Side-chain recognition between a minibinder and a rice malectin-like domain

The target, a malectin-like domain-containing protein from Oryza: MLVERRKCNGVDEVGEISFISIDCGLEADSSYLGDLTGLTYVPDGPYIDGGENQKVTTVYRNRWWGPDTRTLHTVRSFPSAKGQRNCYSLPTHVGSKYLIRLDFLYGNYDGMDNPSLKFNLTLGVKHWDTVSLDTTDGNDGYNVHEAVFVAWASWAPVCLINIGQGTPFVSTVELRPLGILP

The starting binder, 72 residues long: MKIKSPSRFEQKGNNLILIYQVGDKELRIKIDLDLVDKVPLFSFSNGKLRVFDSDGKEVDVSSLAKITIEEV

Here is the predicted structure of the unmutated complex.
């Protein structure tokens, strides 16, 4: 989850600053207000086709219980063939600066006790990063991957790519316009 | 019982501050947003920064980004 101190510089007539906060794997019509952020977290269904909603097990929900942890309690998983792309479509404004953030908490949602998971991320058609999770580490494999970019189109595809080393999944997808100073 | 929490970020002026939990400490990475105009992609994972040019080639960030690491 992202906590943000916002500076208002008066973007008004076209200037709706769009904060997108997606709780992946959340059921339709189950949006909620974040305790500390004050932001509305929404289901990911409108932003992606495919995948399955899943719930992190009770053991891990208890370890990750407190303010700002609710977004880690559900995931969308992509039980797909090697090489398959699984993409969120996020709205952007050309020329604006954004932070894209993906959080990952495996939480043994599938009951398989997988000790490690690996899959690729792309932003648009370009390789962004490789997610490599050690789910047995002292932080339950919790990982965050962030990118800062200048938008090139009216939307940005953010894709998880199956590379044959476990099932890709994601807990949270967030898109934030970054502060605008002259 | 130790309760875990996700990492965070803050904006302060023209700076983005990324906050990562590493063990029992926080790492804070500060980036000047003016640098984003010069390179198409900054990528961060668990306190590691990588920067890519328009051809997707990773570039040396030593002269392009200011990184301050603070422990709490």
């Amino acid at each position: 989850m992202l906590v943000e101190r916002r500076k208002c510089n008066g973007v008004d007539e076209v200037g709706e600053i769009s904060f997108i906060s997606i709780d992946c794997g959340l059921e339709a019509d189950s949006s909620y207000l974040g305790d500390l952020t004050g932001l509305t977290y929404v289901p990911d269904g409108p932003y992606i086709d495919g995948g399955e909603n899943q719930k992190v097990t009770t053991v891990y929900r208890n370890r990750w219980w407190g303010p700002d942890t609710r977004t880690l309690h559900t995931v969308r998983s992509f039980p797909s063939a090697k090489g398959q792309r699984n993409c969120y479509s996020l709205p952007t404004h050309v020329g604006s600066k954004y932070l894209i953030r993906l959080d990952f908490l495996y939480g043994n949602y599938d009951g398989m006790d997988n000790p490690s998971l690996k899959f690729n991320l792309t932003l648009g058609v370009k390789h962004w990063d490789t997610v490599s999770l050690d789910t047995t580490d002292g932080n339950d494999g919790y990982n965050v991957h962030e990118a800062v970019f200048v938008a090139w189109a009216s939307w940005a595809p953010v894709c998880l790519i199956n590379i044959g080393q476990g099932t890709p999944f994601v807990s949270t997808v967030e898109l934030r316009p970054l502060g605008i100073l002259p | 019982m130790k309760i875990k929490s996700p990492s965070r970020f803050e904006q302060k002026g023209n700076n983005l501050i990324l906050i990562y939990q590493v063990g029992d400490k926080e790492l804070r990475i500060k980036i000047d947003l003016d640098l984003v105009d010069k390179v198409p992609l900054f990528s961060f994972s668990n306190g590691k920064l990588r920067v890519f040019d328009s051809d997707g080639k990773e570039v040396d960030v030593s002269s392009l980004a200011k990184i301050t690491i603070e422990e709490v």

The site lay mainly on the target's strands. The binder's fourth strand paired backbone to backbone with target E146 and V148, while its first two strands and first helix met target K97, L99, R176 and L178. Its N-terminal loop reached toward target W64 and Y142.

All structures and binding changes described here were computed, and none was confirmed by measurement. Each mutant was built on the best design so far, called the template.

(1) I3F with S45Y yielded a binder predicted to grip the target about as firmly as the template. F3, in the N-terminal loop, packed against target P67. On the fourth strand, Y45 gave up the serine's hydrogen bond to target D129 for one to N143 and still lay against H145. Gains and losses may have balanced, and the template stayed.

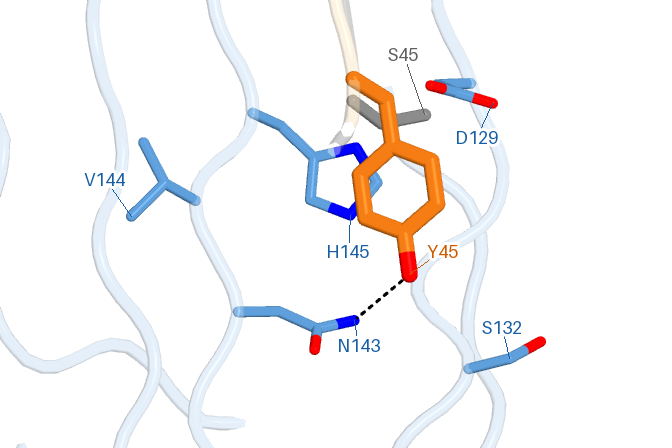
S45Y beside target D129, N143 and H145, with the old side chain gray, the new one orange and target residues blue. The close-ups each come from a single predicted structure, whose polar contacts are dashed; the discussion ignores those that don't recur across predictions.

(2) Adding I3L and S43D was expected to weaken binding. No reliable pose emerged, so the new contacts were unknown. Binder S43 had hydrogen-bonded to target W128, and an aspartate there might be repelled by nearby D129, although neither swap was tested alone.

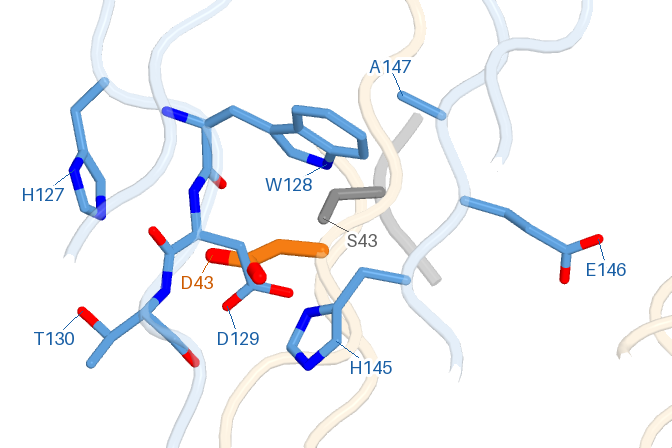
S43D, laid onto the template's pose, near target W128, D129 and E146.

(3) K2Q and D55Y left an equally good binder, by prediction. Q2 settled against target W64 while binder K4 lost its packing there, so one contact replaced another. Loop position 55 made no lasting contact as either residue. Neither swap was kept.

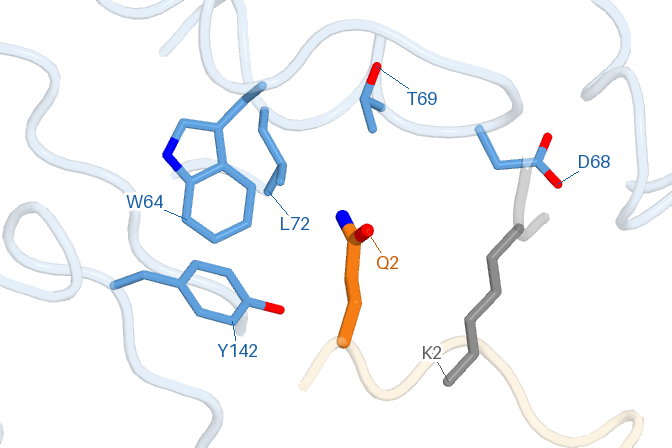
K2Q near target W64, D68 and T69, with the old binder laid onto the new pose.

(4) Between the template and the F9I, Y20Q mutant, the prediction favored neither. On the first strand, I9 covered target L99 and R176 as phenylalanine had. On the second, Q20 preserved the tyrosine's packing on target V144 and hydrogen bond to E146. These roles apparently did not require rings, but the template stood.

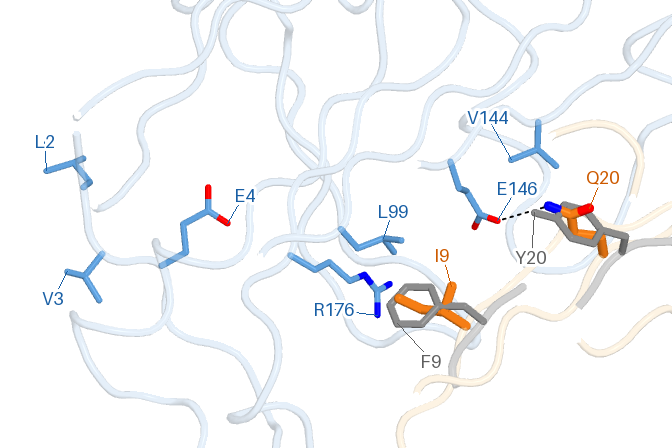
F9I and Y20Q with target L99, V144, E146 and R176.

(5) K4L with F9Y gave a modelled grip much like the template's. Y9 kept the packing against target L99 and R176. L4 lost the lysine's contacts with target R63, W64 and G138, suggesting that these contributed little or that the tyrosine compensated. The pair was set aside.

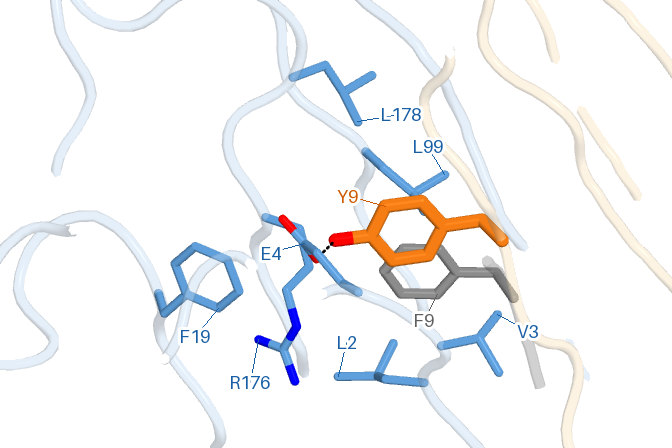
F9Y near target F19, L99 and R176.

(6) Introducing D37Y and G56E was predicted to make binding weaker, and the mutant could not be placed with confidence. D37, in the first helix, had formed a salt bridge with target K97, which neutral tyrosine cannot do. That loss was the likelier cause, since binder G56 had no stable contact with the target.

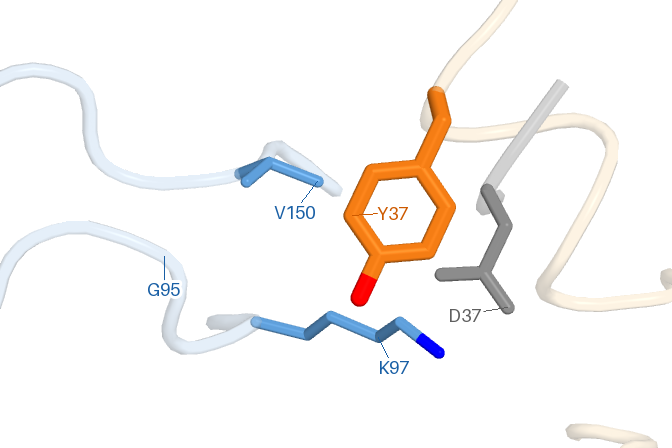
D37Y near target G95, K97 and V150.

(7) F9Y and F44I produced a far stronger predicted binder. Y9 again lay on target L99 and R176. I44 kept the backbone pairing and packing with target E146 but no longer touched V148. Binder Q11 and S43 gained hydrogen bonds to the backbone of target P177 and W128, respectively, and binder N46 packed against target N143.

The smaller, β-branched isoleucine, well suited to strands, may have let the paired edges settle. Mutant 5 had carried F9Y without benefit, which hinted at F44I, but K4L clouded that comparison. Both swaps entered the new template.

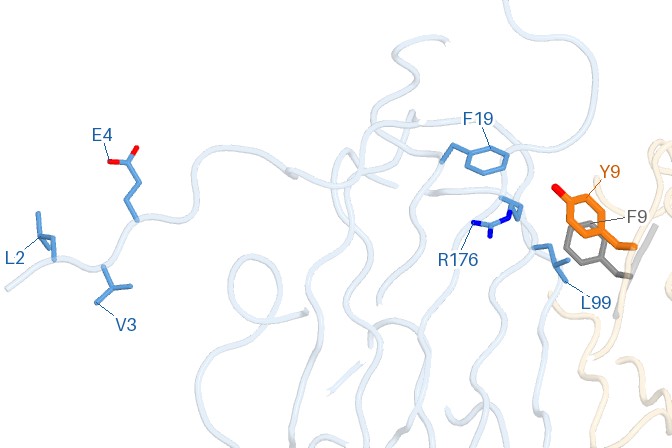
F9Y with target L2, V3, L99 and R176.

(8) Of the template and the S5L, N46M mutant, the better predicted binder was the template. L5 found packing on target L72 and Y142. M46, in the loop after the fourth strand, kept its backbone pairing with target V144 but lost the asparagine's side-chain hydrogen bonds to N143 and V144. Binder S7, Q11 and S43 also lost hydrogen bonds. Added nonpolar contact apparently failed to repay these losses.

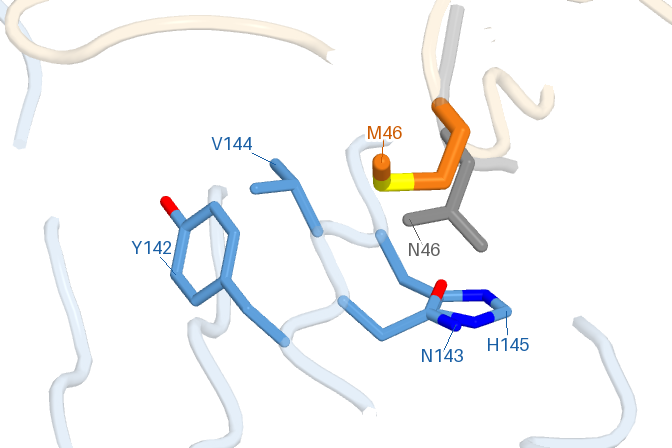
N46M beside target N143 and V144.

(9) Y9Q with L41A yielded a binder expected to hold the target far less firmly. Q9 still reached target L99 but left R176, whose flat, charged group suits an aromatic partner. Isoleucine had reached both in mutant 4, so nonpolar bulk may have mattered more than the ring. L41 had only grazed the target, but trimming it could have loosened the fourth strand.

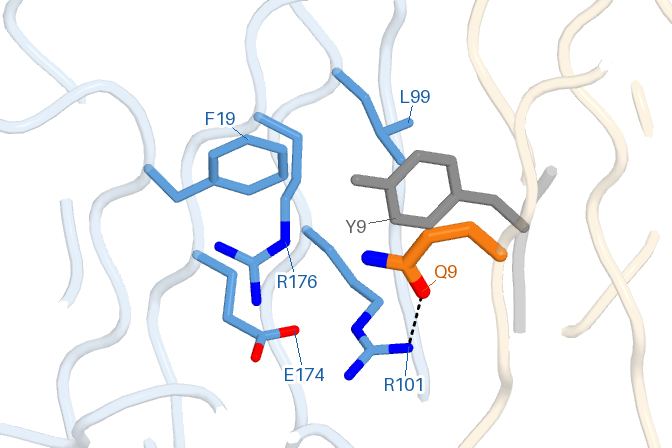
Y9Q near target L99, R101 and R176.

(10) Adding S5I and N46Q was computed to weaken binding. I5 found no steady partner, and Q46 reproduced the asparagine's contacts with target N143 and V144, so the swapped residues' contacts did not explain the decline. As in mutant 8, binder Q11 lost its hydrogen bond to target P177; larger residues at binder position 5 or 46 may have shifted the fit.

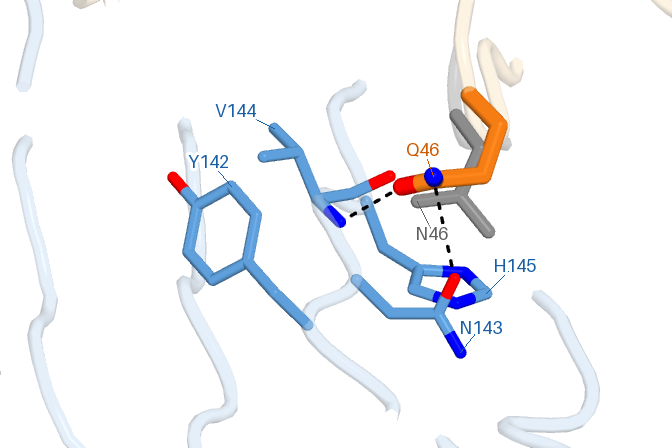
N46Q with target Y142, N143 and V144.

(11) L18F and L33M left a much weaker binder in the prediction. F18, on the second strand, spread from target L99 onto E146 and V148, while M33, in the first helix, lost its backbone hydrogen bond to target K97. Binder Y20 and V36 lost packing on target E146 and F149, respectively. The added bulk may have crowded an already filled surface.

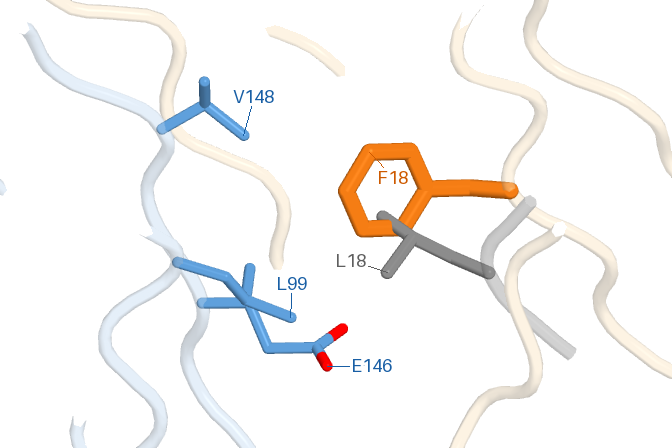
L18F with target L99, E146 and V148.

(12) Between the template and the R8E, V36A mutant, the calculation preferred the template. E8, on the first strand, gained a salt bridge with target R5. In the helix, however, A36 touched only target K97, whereas valine had also covered V148 and F149. The new charge pair probably could not offset this uncovered nonpolar patch and lost hydrogen bonds at binder S7 and Q11.

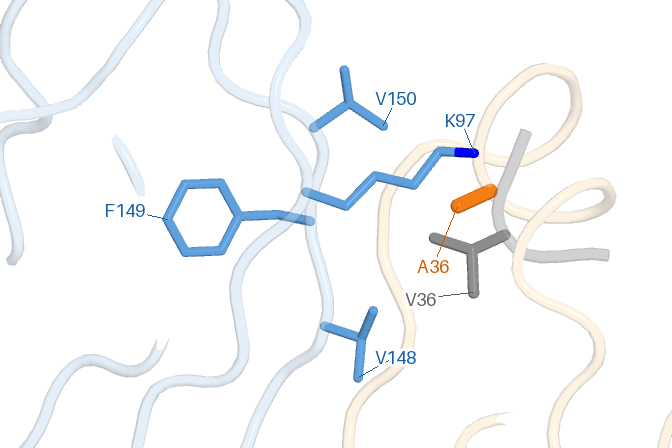
A close view of V36A with target K97, V148 and F149.

(13) F42L with K66G yielded a binder predicted to grip more firmly. L42, on the fourth strand, retained both backbone pairing and packing with target V148, while binder position 66 stayed clear of the target. Leucine may have fitted the small valine more comfortably, but no new contact explained the gain. Both swaps were carried into the template.

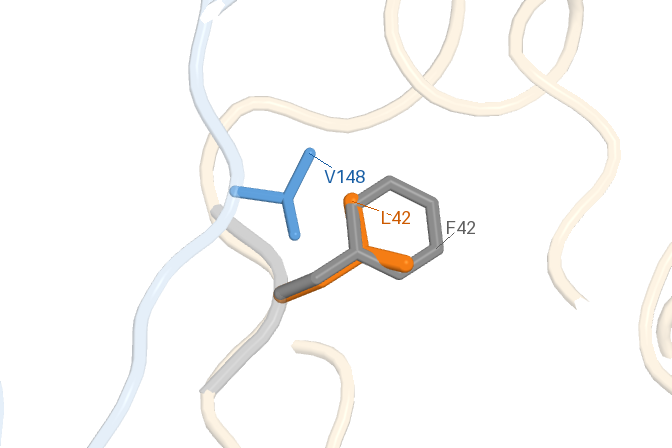
F42L beside target V148.

(14) Adding K2F and the reversion L42F was expected to make binding weaker. F2 traded the lysine's hydrogen bond to the backbone of target D137 for packing on R63, W64, G138 and N139. Neighboring binder I3 and P6 lost their packing on target Y142 and T69. F42 made the same contacts as leucine. The result fitted a preference for L42, but the rearranged loop could equally have been responsible.

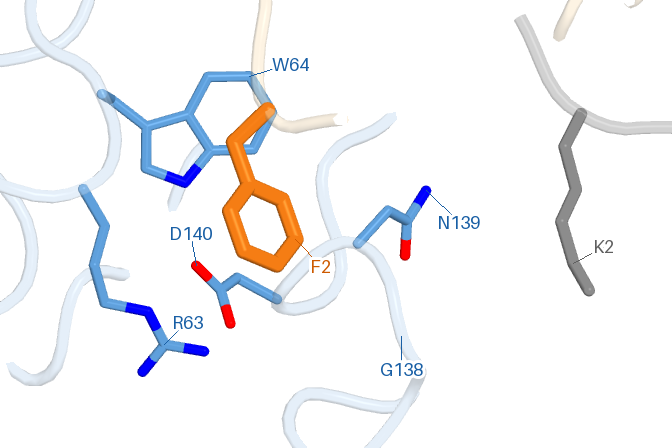
K2F near target R63, W64, G138 and N139, with the old binder laid onto the new pose.

(15) L33Y and L42E left a far poorer predicted binder, with no dependable pose. L33 had rested on target L178, and L42 on V148. Glutamate would have put a charge against nonpolar surface, and tyrosine may have been too bulky for the helix position; either could account for the decline.

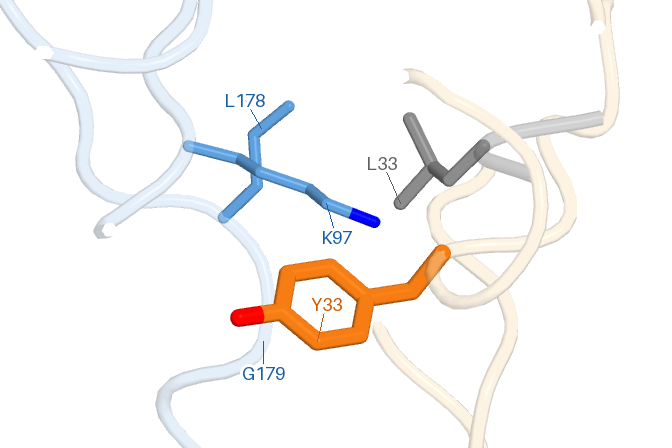
L33Y near target K97, L178 and G179.

(16) Of the template and the L16F, L42G mutant, the template was predicted to bind far better. F16, on the second strand, added target L99 to its contact with L178. G42 kept the backbone pairing with target V148 but had no side chain to cover it. Lost packing and glycine's flexibility plausibly weakened the strand, though F16 may have contributed.

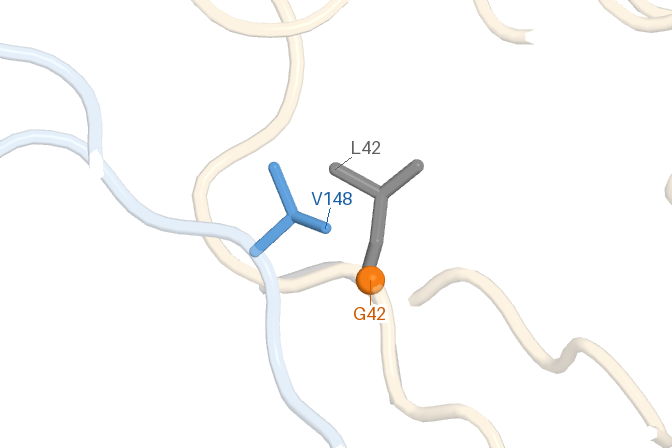
L42G beside target V148.

The best design was mutant 13, carrying F9Y, F42L, F44I and K66G, and it was predicted to bind far better than the starting binder.

Its sequence: MKIKSPSRYEQKGNNLILIYQVGDKELRIKIDLDLVDKVPLLSISNGKLRVFDSDGKEVDVSSLAGITIEEV

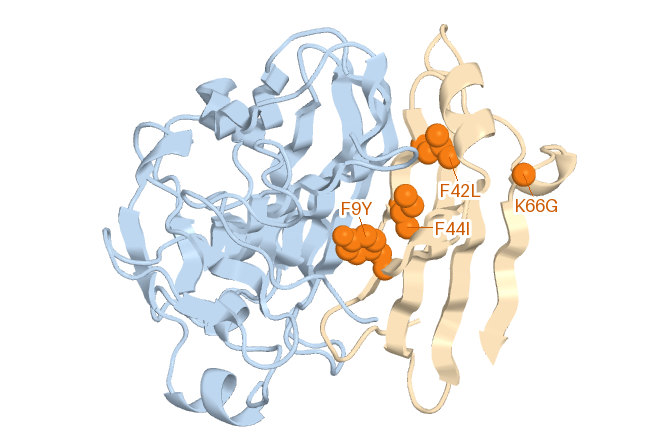
The final complex, with the target pale blue, the binder pale orange and side chains that differ from the start as orange spheres.

Because swaps came in pairs, the preferences at single positions remained inferences. The predictions favored a binder strand paired with target V144, E146 and V148, bearing medium-sized aliphatic side chains, L42 and I44. Around it they favored a nonpolar layer: a ring or branched side chain at binder position 9 over target L99 and R176, leucines at 16, 18 and 33 against target L99 and L178, and valine at 36 on target V148 and F149.

The favored design also kept specific polar partners. Binder D37 and R50 formed salt bridges with target K97 and D129. Binder S7, Q11, Y20, S43 and N46 hydrogen-bonded to target R101, the P177 and G179 backbone, E146, W128 and N143, respectively.

The predictions argued against mutants that put an acid at binder position 42 or 43, removed the charge at 37, cut 36 or 42 down to alanine or glycine, placed glutamine at 9, or enlarged 16, 18, 33 or 46. Extra nonpolar contacts from the N-terminal loop brought no predicted gain in the pairs tested. Close fit along the paired strand appeared to count for more than side-chain size.